# Mutating a helical minibinder against a Micrococcales DUF4913 protein

The starting design was a 67-residue minibinder with a loop-like N-terminus and two helices, set against a DUF4913 domain-containing protein from Micrococcales. All structures and binding outcomes described here were predicted by computer, and none was measured in an assay.

Target sequence: MTDSFDFDSPEFEGEEQPTQEAPTQEAPTLFYGTVDEFVREHLRFKYRRTVGRPGRADLRWKAAWWESEEAISRLESIWRTWENARQDPIGLSDWWINHCDRQMAVLLSSTGPFAQSDDENKPGDPLPYAPPPAHFFEPERPA

Starting binder sequence: MSRRRRSSSGSSRSRRERIEEIIEEIESAQKLAKKFKKKYGPGSMVAQRVLRIIRYLRELLEELRRQ

Computed backbone of the complex, before any changes:
Amino acid sequence: MTDSFDFDSPEFEGEEQPTQEAPTQEAPTLFYGTVDEFVREHLRFKYRRTVGRPGRADLRWKAAWWESEEAISRLESIWRTWENARQDPIGLSDWWINHCDRQMAVLLSSTGPFAQSDDENKPGDPLPYAPPPAHFFEPERPA
Amino acid sequence: MSRRRRSSSGSSRSRRERIEEIIEEIESAQKLAKKFKKKYGPGSMVAQRVLRIIRYLRELLEELRRQ
């Protein structure tokens, strides 16, 4: 039977001394700095649906989507899975089918987080958008 | 007596104009904070984010008023 040395103790503290260098800056290079940037510059143009009009699919969306904690959480998931998926073509297909479509089906539902919204657009238009207050979303990448 | 605003375009603004803008931002943020507190509770993420913004703006306002 061979001996094993277990260093469960933090005797490596000198080495474990947190180095603010690499780990804090290994953060993946995000294409967008915030979920707001992703919605404003990407999603609203790529996922166009006519919302708020009587006699349509009865889809609901709010230009000020950031007023919903549920919507923020779901859109952050759509954004971050897109950031991962954009690195290869198979990832984007998975993103559309398993992340974007599923989350957007909930967000656009007449019983979803925007059910009370009267915001509307015209066919072919991007989703309605209004900016959040300054600093409401803090950047997750520089600039 | 009418007052002409001198070239407020560009990045330069009078201290008085900056103070007025900050006051307006605080008032708008206070309305939003009340809305979020009512809808999600005072401890909610969105309410806390707006309260942080209000605190920052109040500190900025006090600094400008000391000048």

The binder's first helix placed Leu32, Phe36 and Tyr40 along the target's helical Trp66, Glu67 and Glu69, while Lys35 formed a salt bridge with Glu67. From the second helix, Val46, Arg49, Val50 and Ile53 gathered around Phe136 in a target loop, and Arg52 paired with the target's Glu138. All mutations were made in the binder, and each variant was compared with the current lead, initially this design.

## Lys35→Val and Tyr40→Arg

With Lys35→Val and Tyr40→Arg in the first helix, the modelled interaction became far weaker, and no reliable pose emerged. Lys35 had paired with the target's Glu67, despite lying near the like-charged Lys62. Tyr40 had hydrogen-bonded to the target backbone at Glu67 and Glu69. Valine cannot form a salt bridge and arginine lacks tyrosine's rigid ring, so either could have been responsible.

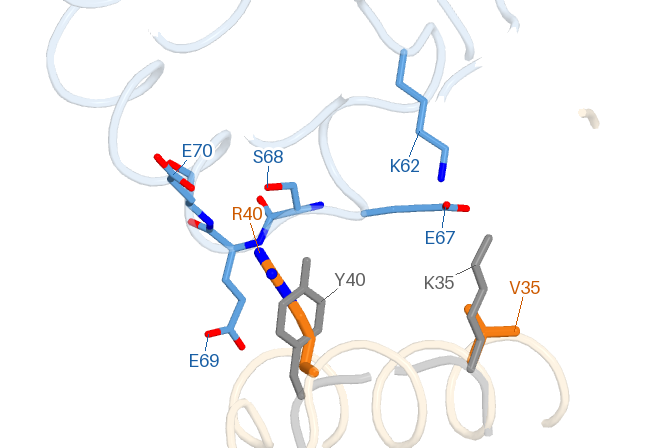
Tyr40→Arg and Lys35→Val overlaid on the earlier pose near Lys62, Glu67 and Glu69, with old side chains gray, new ones orange and target residues blue. Dashes in these pictures mark polar contacts in a single prediction; a bond that most other predictions lack is treated as absent in the text.

## Leu32→Ile

Leu32→Ile greatly weakened the modelled interaction and left the binder's placement uncertain. This first-helix leucine had rested against the target's Trp66 and Pro133. Isoleucine is equally large and hydrophobic but branches closer to the backbone, which suggests that shape mattered here.

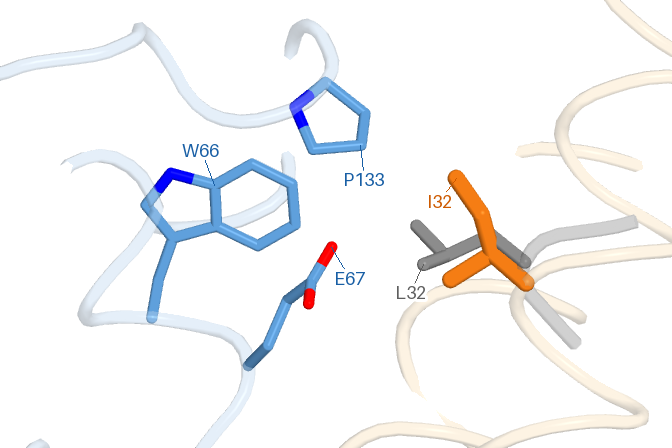
Leu32→Ile overlaid on the earlier pose beside the target's Trp66, Glu67 and Pro133.

## Met45→Ser and Ile53→Val

Two second-helix mutations, Met45→Ser and Ile53→Val, strengthened the modelled interaction. Ser45 kept the backbone hydrogen bond to the target's Glu69 but gave up methionine's packing against Glu69 and Ile72. Val53 stayed on the target's Phe136 and touched Pro133 instead of His135. Elsewhere, the binder's Arg49 gained a salt bridge to Glu76, and Tyr40 lost its bond to the Glu69 backbone. Smaller side chains may have let the helix settle differently. The variant became the current lead.

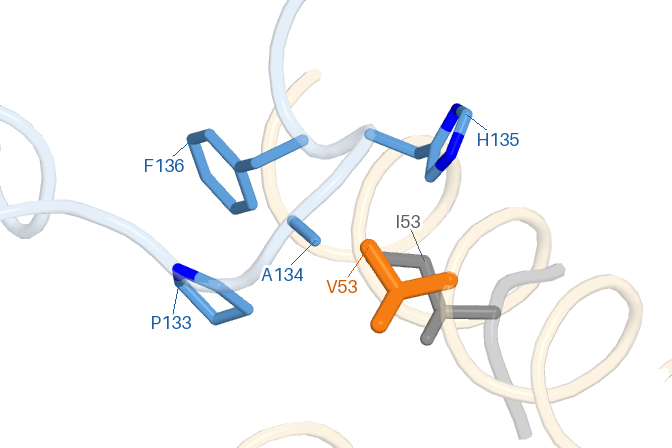
Ile53→Val beside the target loop from Pro133 to Phe136.

## Ser8→Ala

Ser8→Ala left the modelled interaction essentially unchanged. Neither residue made lasting contact with the target from this position in the N-terminal loop, and the mutation was not kept.

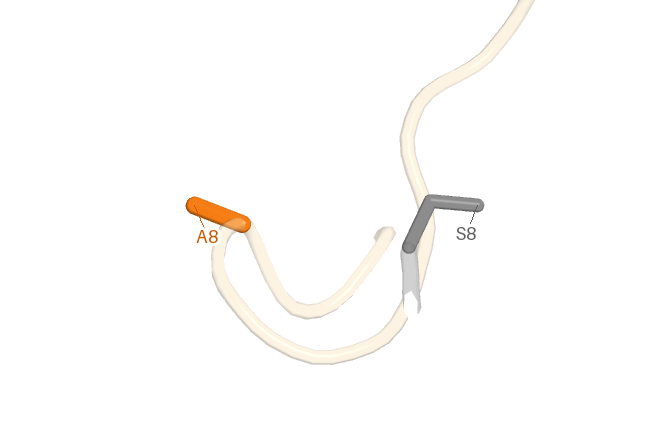
Ser8→Ala, with the old binder overlaid on the new pose and no target residue close enough to draw.

## Ser7→Arg and Arg13→Leu

After Ser7→Arg and Arg13→Leu, the modelled interaction was about as strong as before. The pair shifted a positive charge along the same loop, where neither position engaged the target before or after. The current lead stayed.

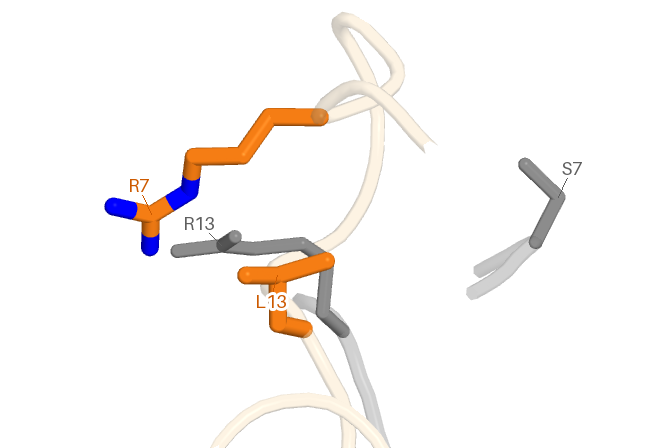
Ser7→Arg and Arg13→Leu, with the old binder overlaid on the new pose and no target residue nearby.

## Val46→Ile and Val50→Ile

The modelled interaction grew stronger with Val46→Ile and Val50→Ile, both in the second helix. Val46 had touched the target's Glu69 and Phe136, whereas Ile46 lay along Glu67, Ser68, Glu69 and Ile72. Position 50 remained against Phe136. The binder's Tyr40 recovered its bond to the Glu69 backbone, and Ser45 added a hydrogen bond to Glu69. Slightly larger side chains plausibly filled the interface better, though their contributions could not be separated. Both were carried forward.

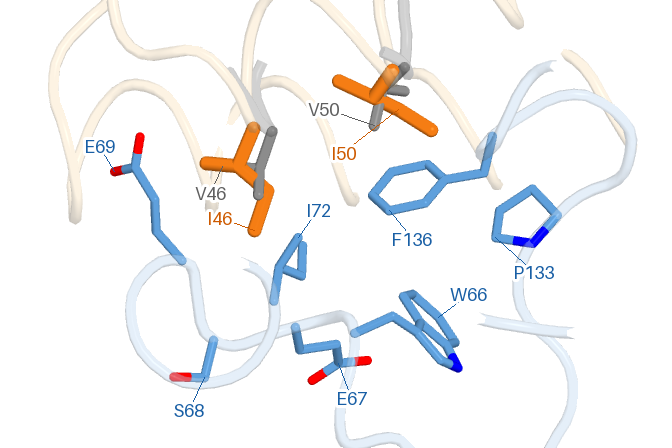
Val46→Ile and Val50→Ile among target residues including Glu67, Glu69, Ile72 and Phe136.

## Lys35→Glu and Ile46→Phe

Combining Lys35→Glu with Ile46→Phe made the modelled interaction much weaker, with no dependable pose. Glutamate put a negative charge where lysine had paired with the target's Glu67. Phenylalanine may also have been too bulky for the space Ile46 occupied beside the target's Ser68 and Ile72.

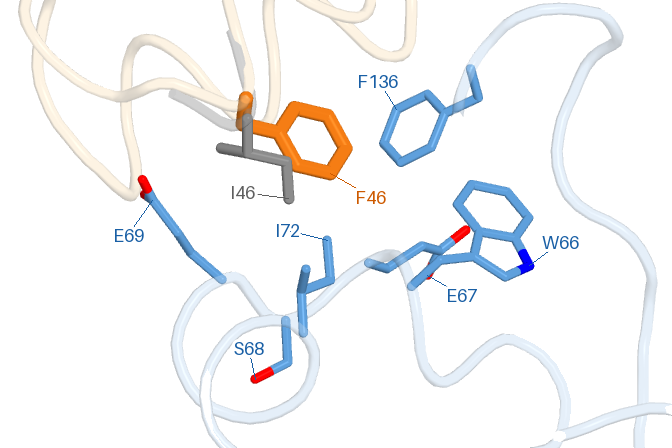
Ile46→Phe beside the target's Trp66 to Glu69, Ile72 and Phe136.

## Phe36→Ile and Arg49→Phe

Phe36→Ile with Arg49→Phe sharply weakened the modelled interaction, and the binder could not be placed with confidence. Phe36 had spanned the target's Glu67 and Phe136. Arg49 had lain against Phe136 and Phe137 while hydrogen-bonding to the Phe136 backbone. Isoleucine offers less flat surface than a ring, and a phenylalanine side chain cannot donate that bond, so both may have contributed.

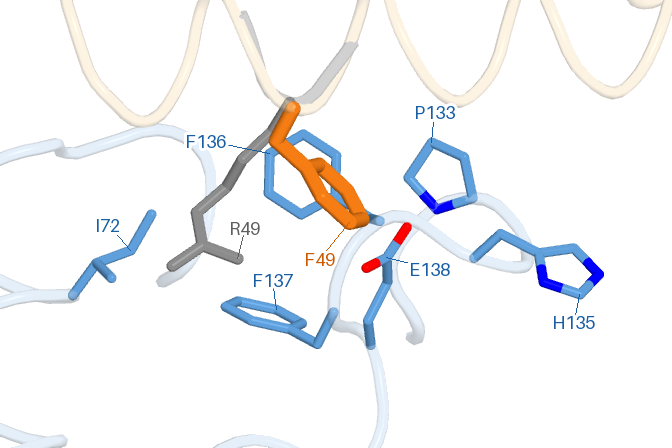
Arg49→Phe overlaid on the earlier pose near the target's Ile72, Phe136 and Phe137.

## Ile46→Asn

Ile46→Asn gave a stronger modelled interaction. In place of isoleucine's nonpolar packing, asparagine hydrogen-bonded to the target backbone at Trp66 and Glu67, bonded to Glu69 through its own backbone, and touched Glu69 and Phe136. The binder's Ser44 also gained a bond to Glu69, while Arg49 reached Ile72 and lost its bond to the Phe136 backbone. A small amide probably suited the target's available backbone groups. This variant became the current lead.

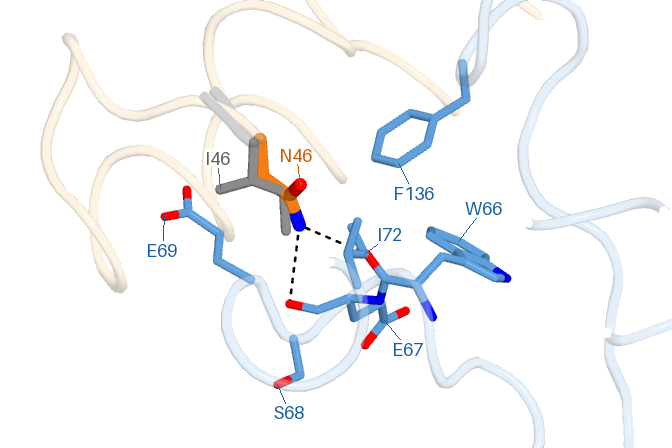
Ile46→Asn with the target's Trp66, Glu67, Glu69 and Phe136.

## Arg49→Gln and Arg52→Ile

A far weaker modelled interaction followed Arg49→Gln and Arg52→Ile in the second helix. The shorter Gln49 kept the target's Phe136 but no longer reached Ile72. Ile52 made no lasting contact, forfeiting arginine's salt bridge to Glu138 and its hydrogen bond to the Phe136 backbone. The binder's Phe36 also lost touch with Phe136. Removing both long, positive side chains probably loosened the hold on this target loop.

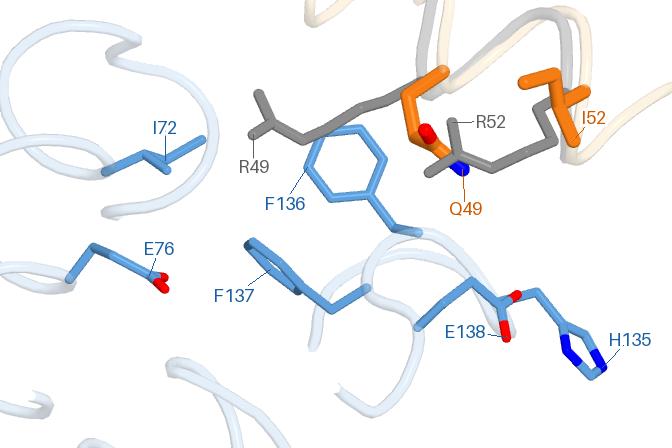
Arg49→Gln and Arg52→Ile near the target's Ile72, Phe136 and Glu138.

## Asn46→Val and Arg49→Gln

Pairing Asn46→Val with Arg49→Gln weakened the modelled interaction greatly and produced no trustworthy pose. Valine could not reproduce asparagine's side-chain bonds to the target backbone, and glutamine has less reach than the arginine that had spanned Ile72 and Phe136. Earlier designs had docked with Val46, which casts suspicion on Gln49 or on the combination.

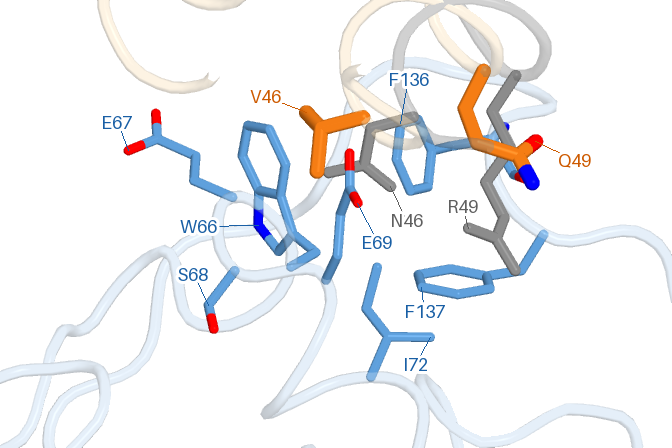
Asn46→Val and Arg49→Gln near the target's Trp66, Glu67, Ile72 and Phe136.

## Arg13→Met and Leu60→Glu

With Arg13→Met in the N-terminal loop and Leu60→Glu in the second helix, the modelled interaction became stronger. Neither position held contact with the target before or after, so the contacts did not explain the gain. Both mutations entered the current lead.

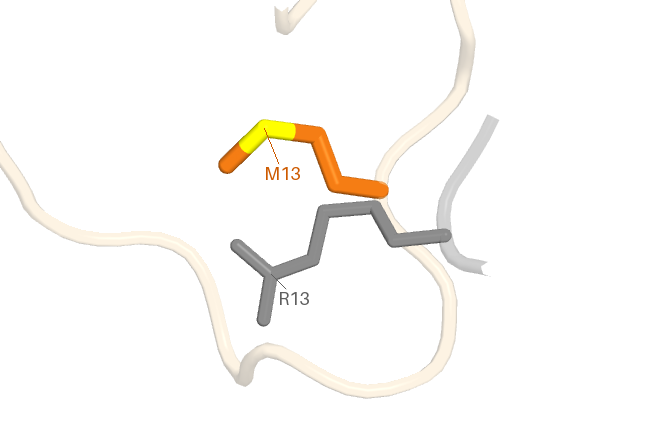
Arg13→Met, with no target residue within drawing range.

## Ser11→Tyr and Asn46→Ile

Ser11→Tyr together with Asn46→Ile weakened the modelled interaction. Loop position 11 stayed clear of the target. Ile46 returned to packing along the target's Glu67 to Glu69 and Ile72, without asparagine's hydrogen bonds. The binder's Ser44 lost its bond to Glu69, although Arg49 regained its bond to the Phe136 backbone. The lost polar contacts may have contributed, but an effect of Tyr11 could not be excluded.

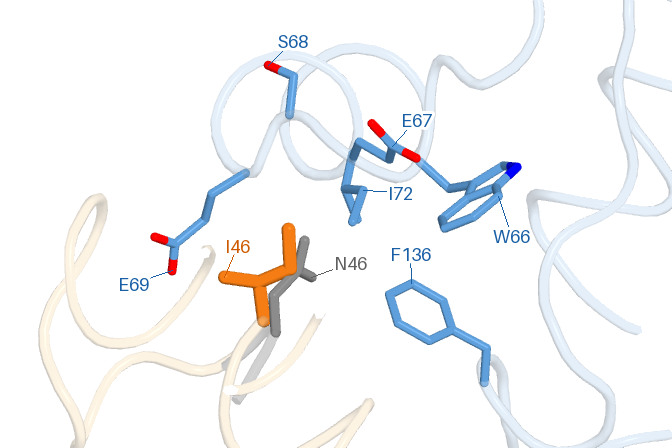
Asn46→Ile beside the target's Trp66 to Glu69, Ile72 and Phe136.

## Asn46→Ile and Gln48→Lys

The modelled interaction held about steady with Asn46→Ile and Gln48→Lys. Position 48, in the second helix, did not engage the target with either residue. The hydrogen bonds from Asn46 and Ser44 were again lost, as was Arg49's contact with the target's Ile72. In exchange, Tyr40 touched the target's Ser68 and Arg49 bonded to the Phe136 backbone. Asparagine's advantage over isoleucine therefore appeared to depend on context. The current lead was retained.

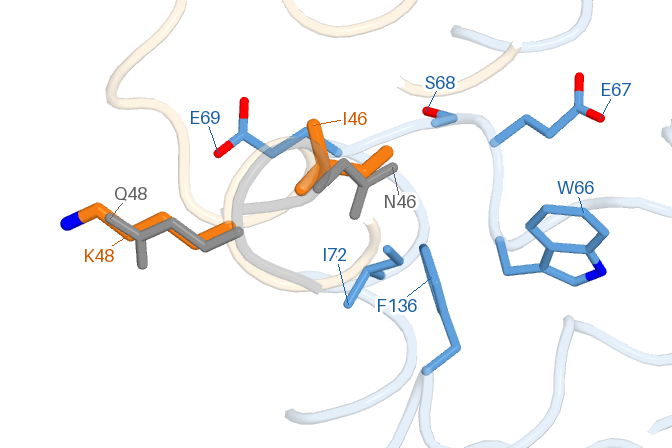
Asn46→Ile and Gln48→Lys near the target's Glu67, Glu69 and Ile72.

## Phe36→Tyr and Arg49→Val

Phe36→Tyr and Arg49→Val left the modelled interaction far weaker and the pose unresolved. Tyrosine added a hydroxyl where Phe36 had fitted among the target's Trp66, Glu67 and Phe136. Valine was probably too short to cover Ile72, Phe136 and Phe137 as Arg49 had. Neither effect was isolated.

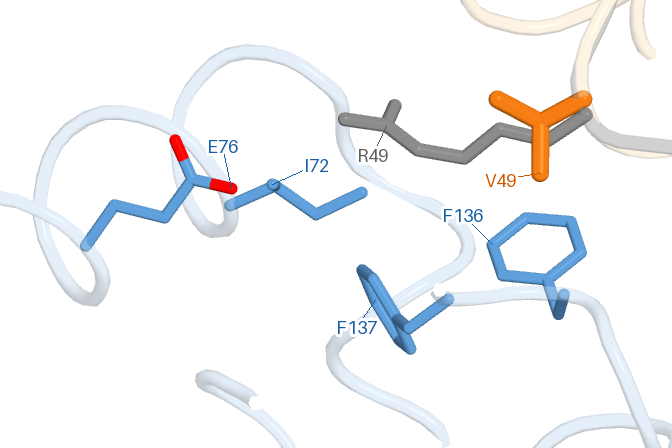
Arg49→Val overlaid on the earlier pose near the target's Ile72, Glu76, Phe136 and Phe137.

## Pro42→Ala

Pro42→Ala made no appreciable difference to the modelled interaction and was not kept. Neither residue engaged the target from the loop between the helices, and proline's rigidity appeared dispensable there.

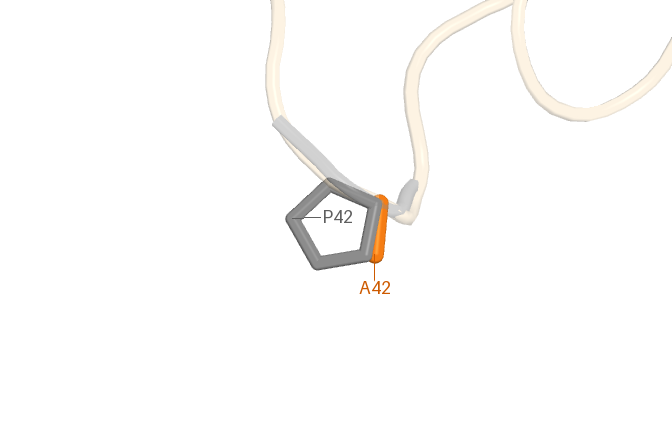
Pro42→Ala, with no target residue near enough to show.

## Arg49→Met and Ile50→Met

The modelled interaction weakened with Arg49→Met and Ile50→Met. Met49 kept the target's Phe136 but lost Ile72 and Phe137. Met50 added Pro133 to its contact with Phe136, while the binder's Asn46 lost touch with that ring. The flexible methionines seemingly enclosed Phe136 less well than the residues they replaced.

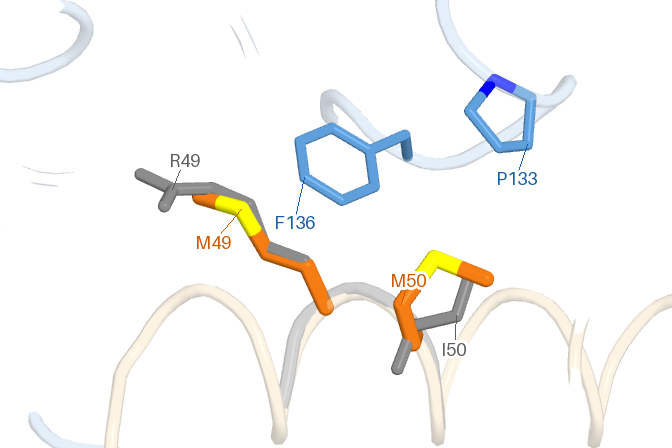
Arg49→Met and Ile50→Met beside the target's Pro133 and Phe136, with the old binder overlaid on the new pose.

## Ser2→Ala

Ser2→Ala neither strengthened nor weakened the modelled interaction noticeably. Both residues lacked lasting target contact at the binder's N-terminus, and the current lead stood.

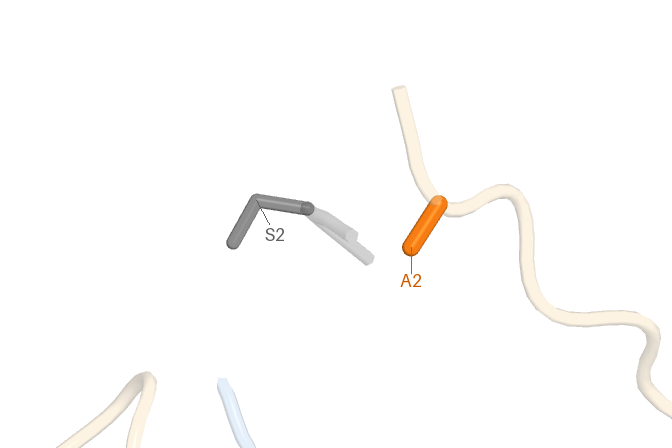
Ser2→Ala, with the old binder overlaid on the new pose and no target residue in range.

## Ile50→Trp and Tyr56→Ser

Under Ile50→Trp and Tyr56→Ser, the modelled interaction was much weaker, and no credible pose was found. These second-helix residues had rested on the target's Phe136 and His135, respectively. Tryptophan may have crowded the former, while serine removed the ring that had met the latter.

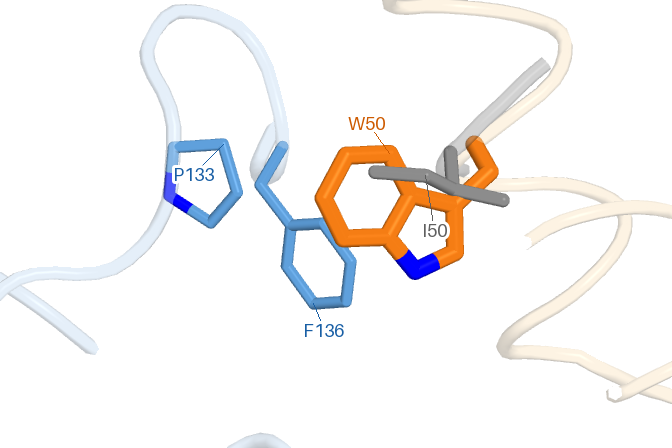
Ile50→Trp beside the target's Pro133 and Phe136.

## The final design

The best design carried Arg13→Met, Met45→Ser, Val46→Asn, Val50→Ile, Ile53→Val and Leu60→Glu. Its modelled interaction was far stronger than that of the starting design, and its interface was predicted with confidence.

Final binder sequence: MSRRRRSSSGSSMSRRERIEEIIEEIESAQKLAKKFKKKYGPGSSNAQRILRVIRYLREELEELRRQ

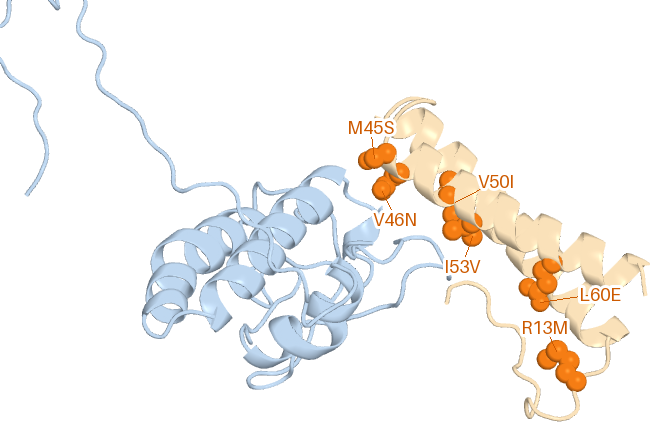
The final complex, with the target pale blue, the binder pale orange and side chains that differ from the start as orange spheres.

## What the predictions favored

Around the target's Phe136, the predictions favored closely fitted hydrophobic side chains: the binder's Phe36, Ile50 and Val53, with Leu32 against the target's Trp66 and Tyr56 against His135. Long, positive side chains completed this face, with Arg49 across Ile72, Phe136 and Phe137, and Arg52 paired with Glu138.

Along the target's Trp66 to Glu69, they favored polar partners. The binder's Lys35 supplied a countercharge, Tyr40 and Asn46 bonded to the backbone, and the small Ser44 and Ser45 bonded to Glu69. Isoleucine was a workable alternative at position 46, whereas the tested changes at binder positions 2, 7, 8 and 42 made little difference.

The clearest change to avoid was isoleucine at position 32. The predictions also disfavored variants that replaced Lys35, Phe36, Tyr40, Arg49, Arg52 or Tyr56, or put large aromatic rings at 46 or 50, although each of those mutations was tested only alongside another.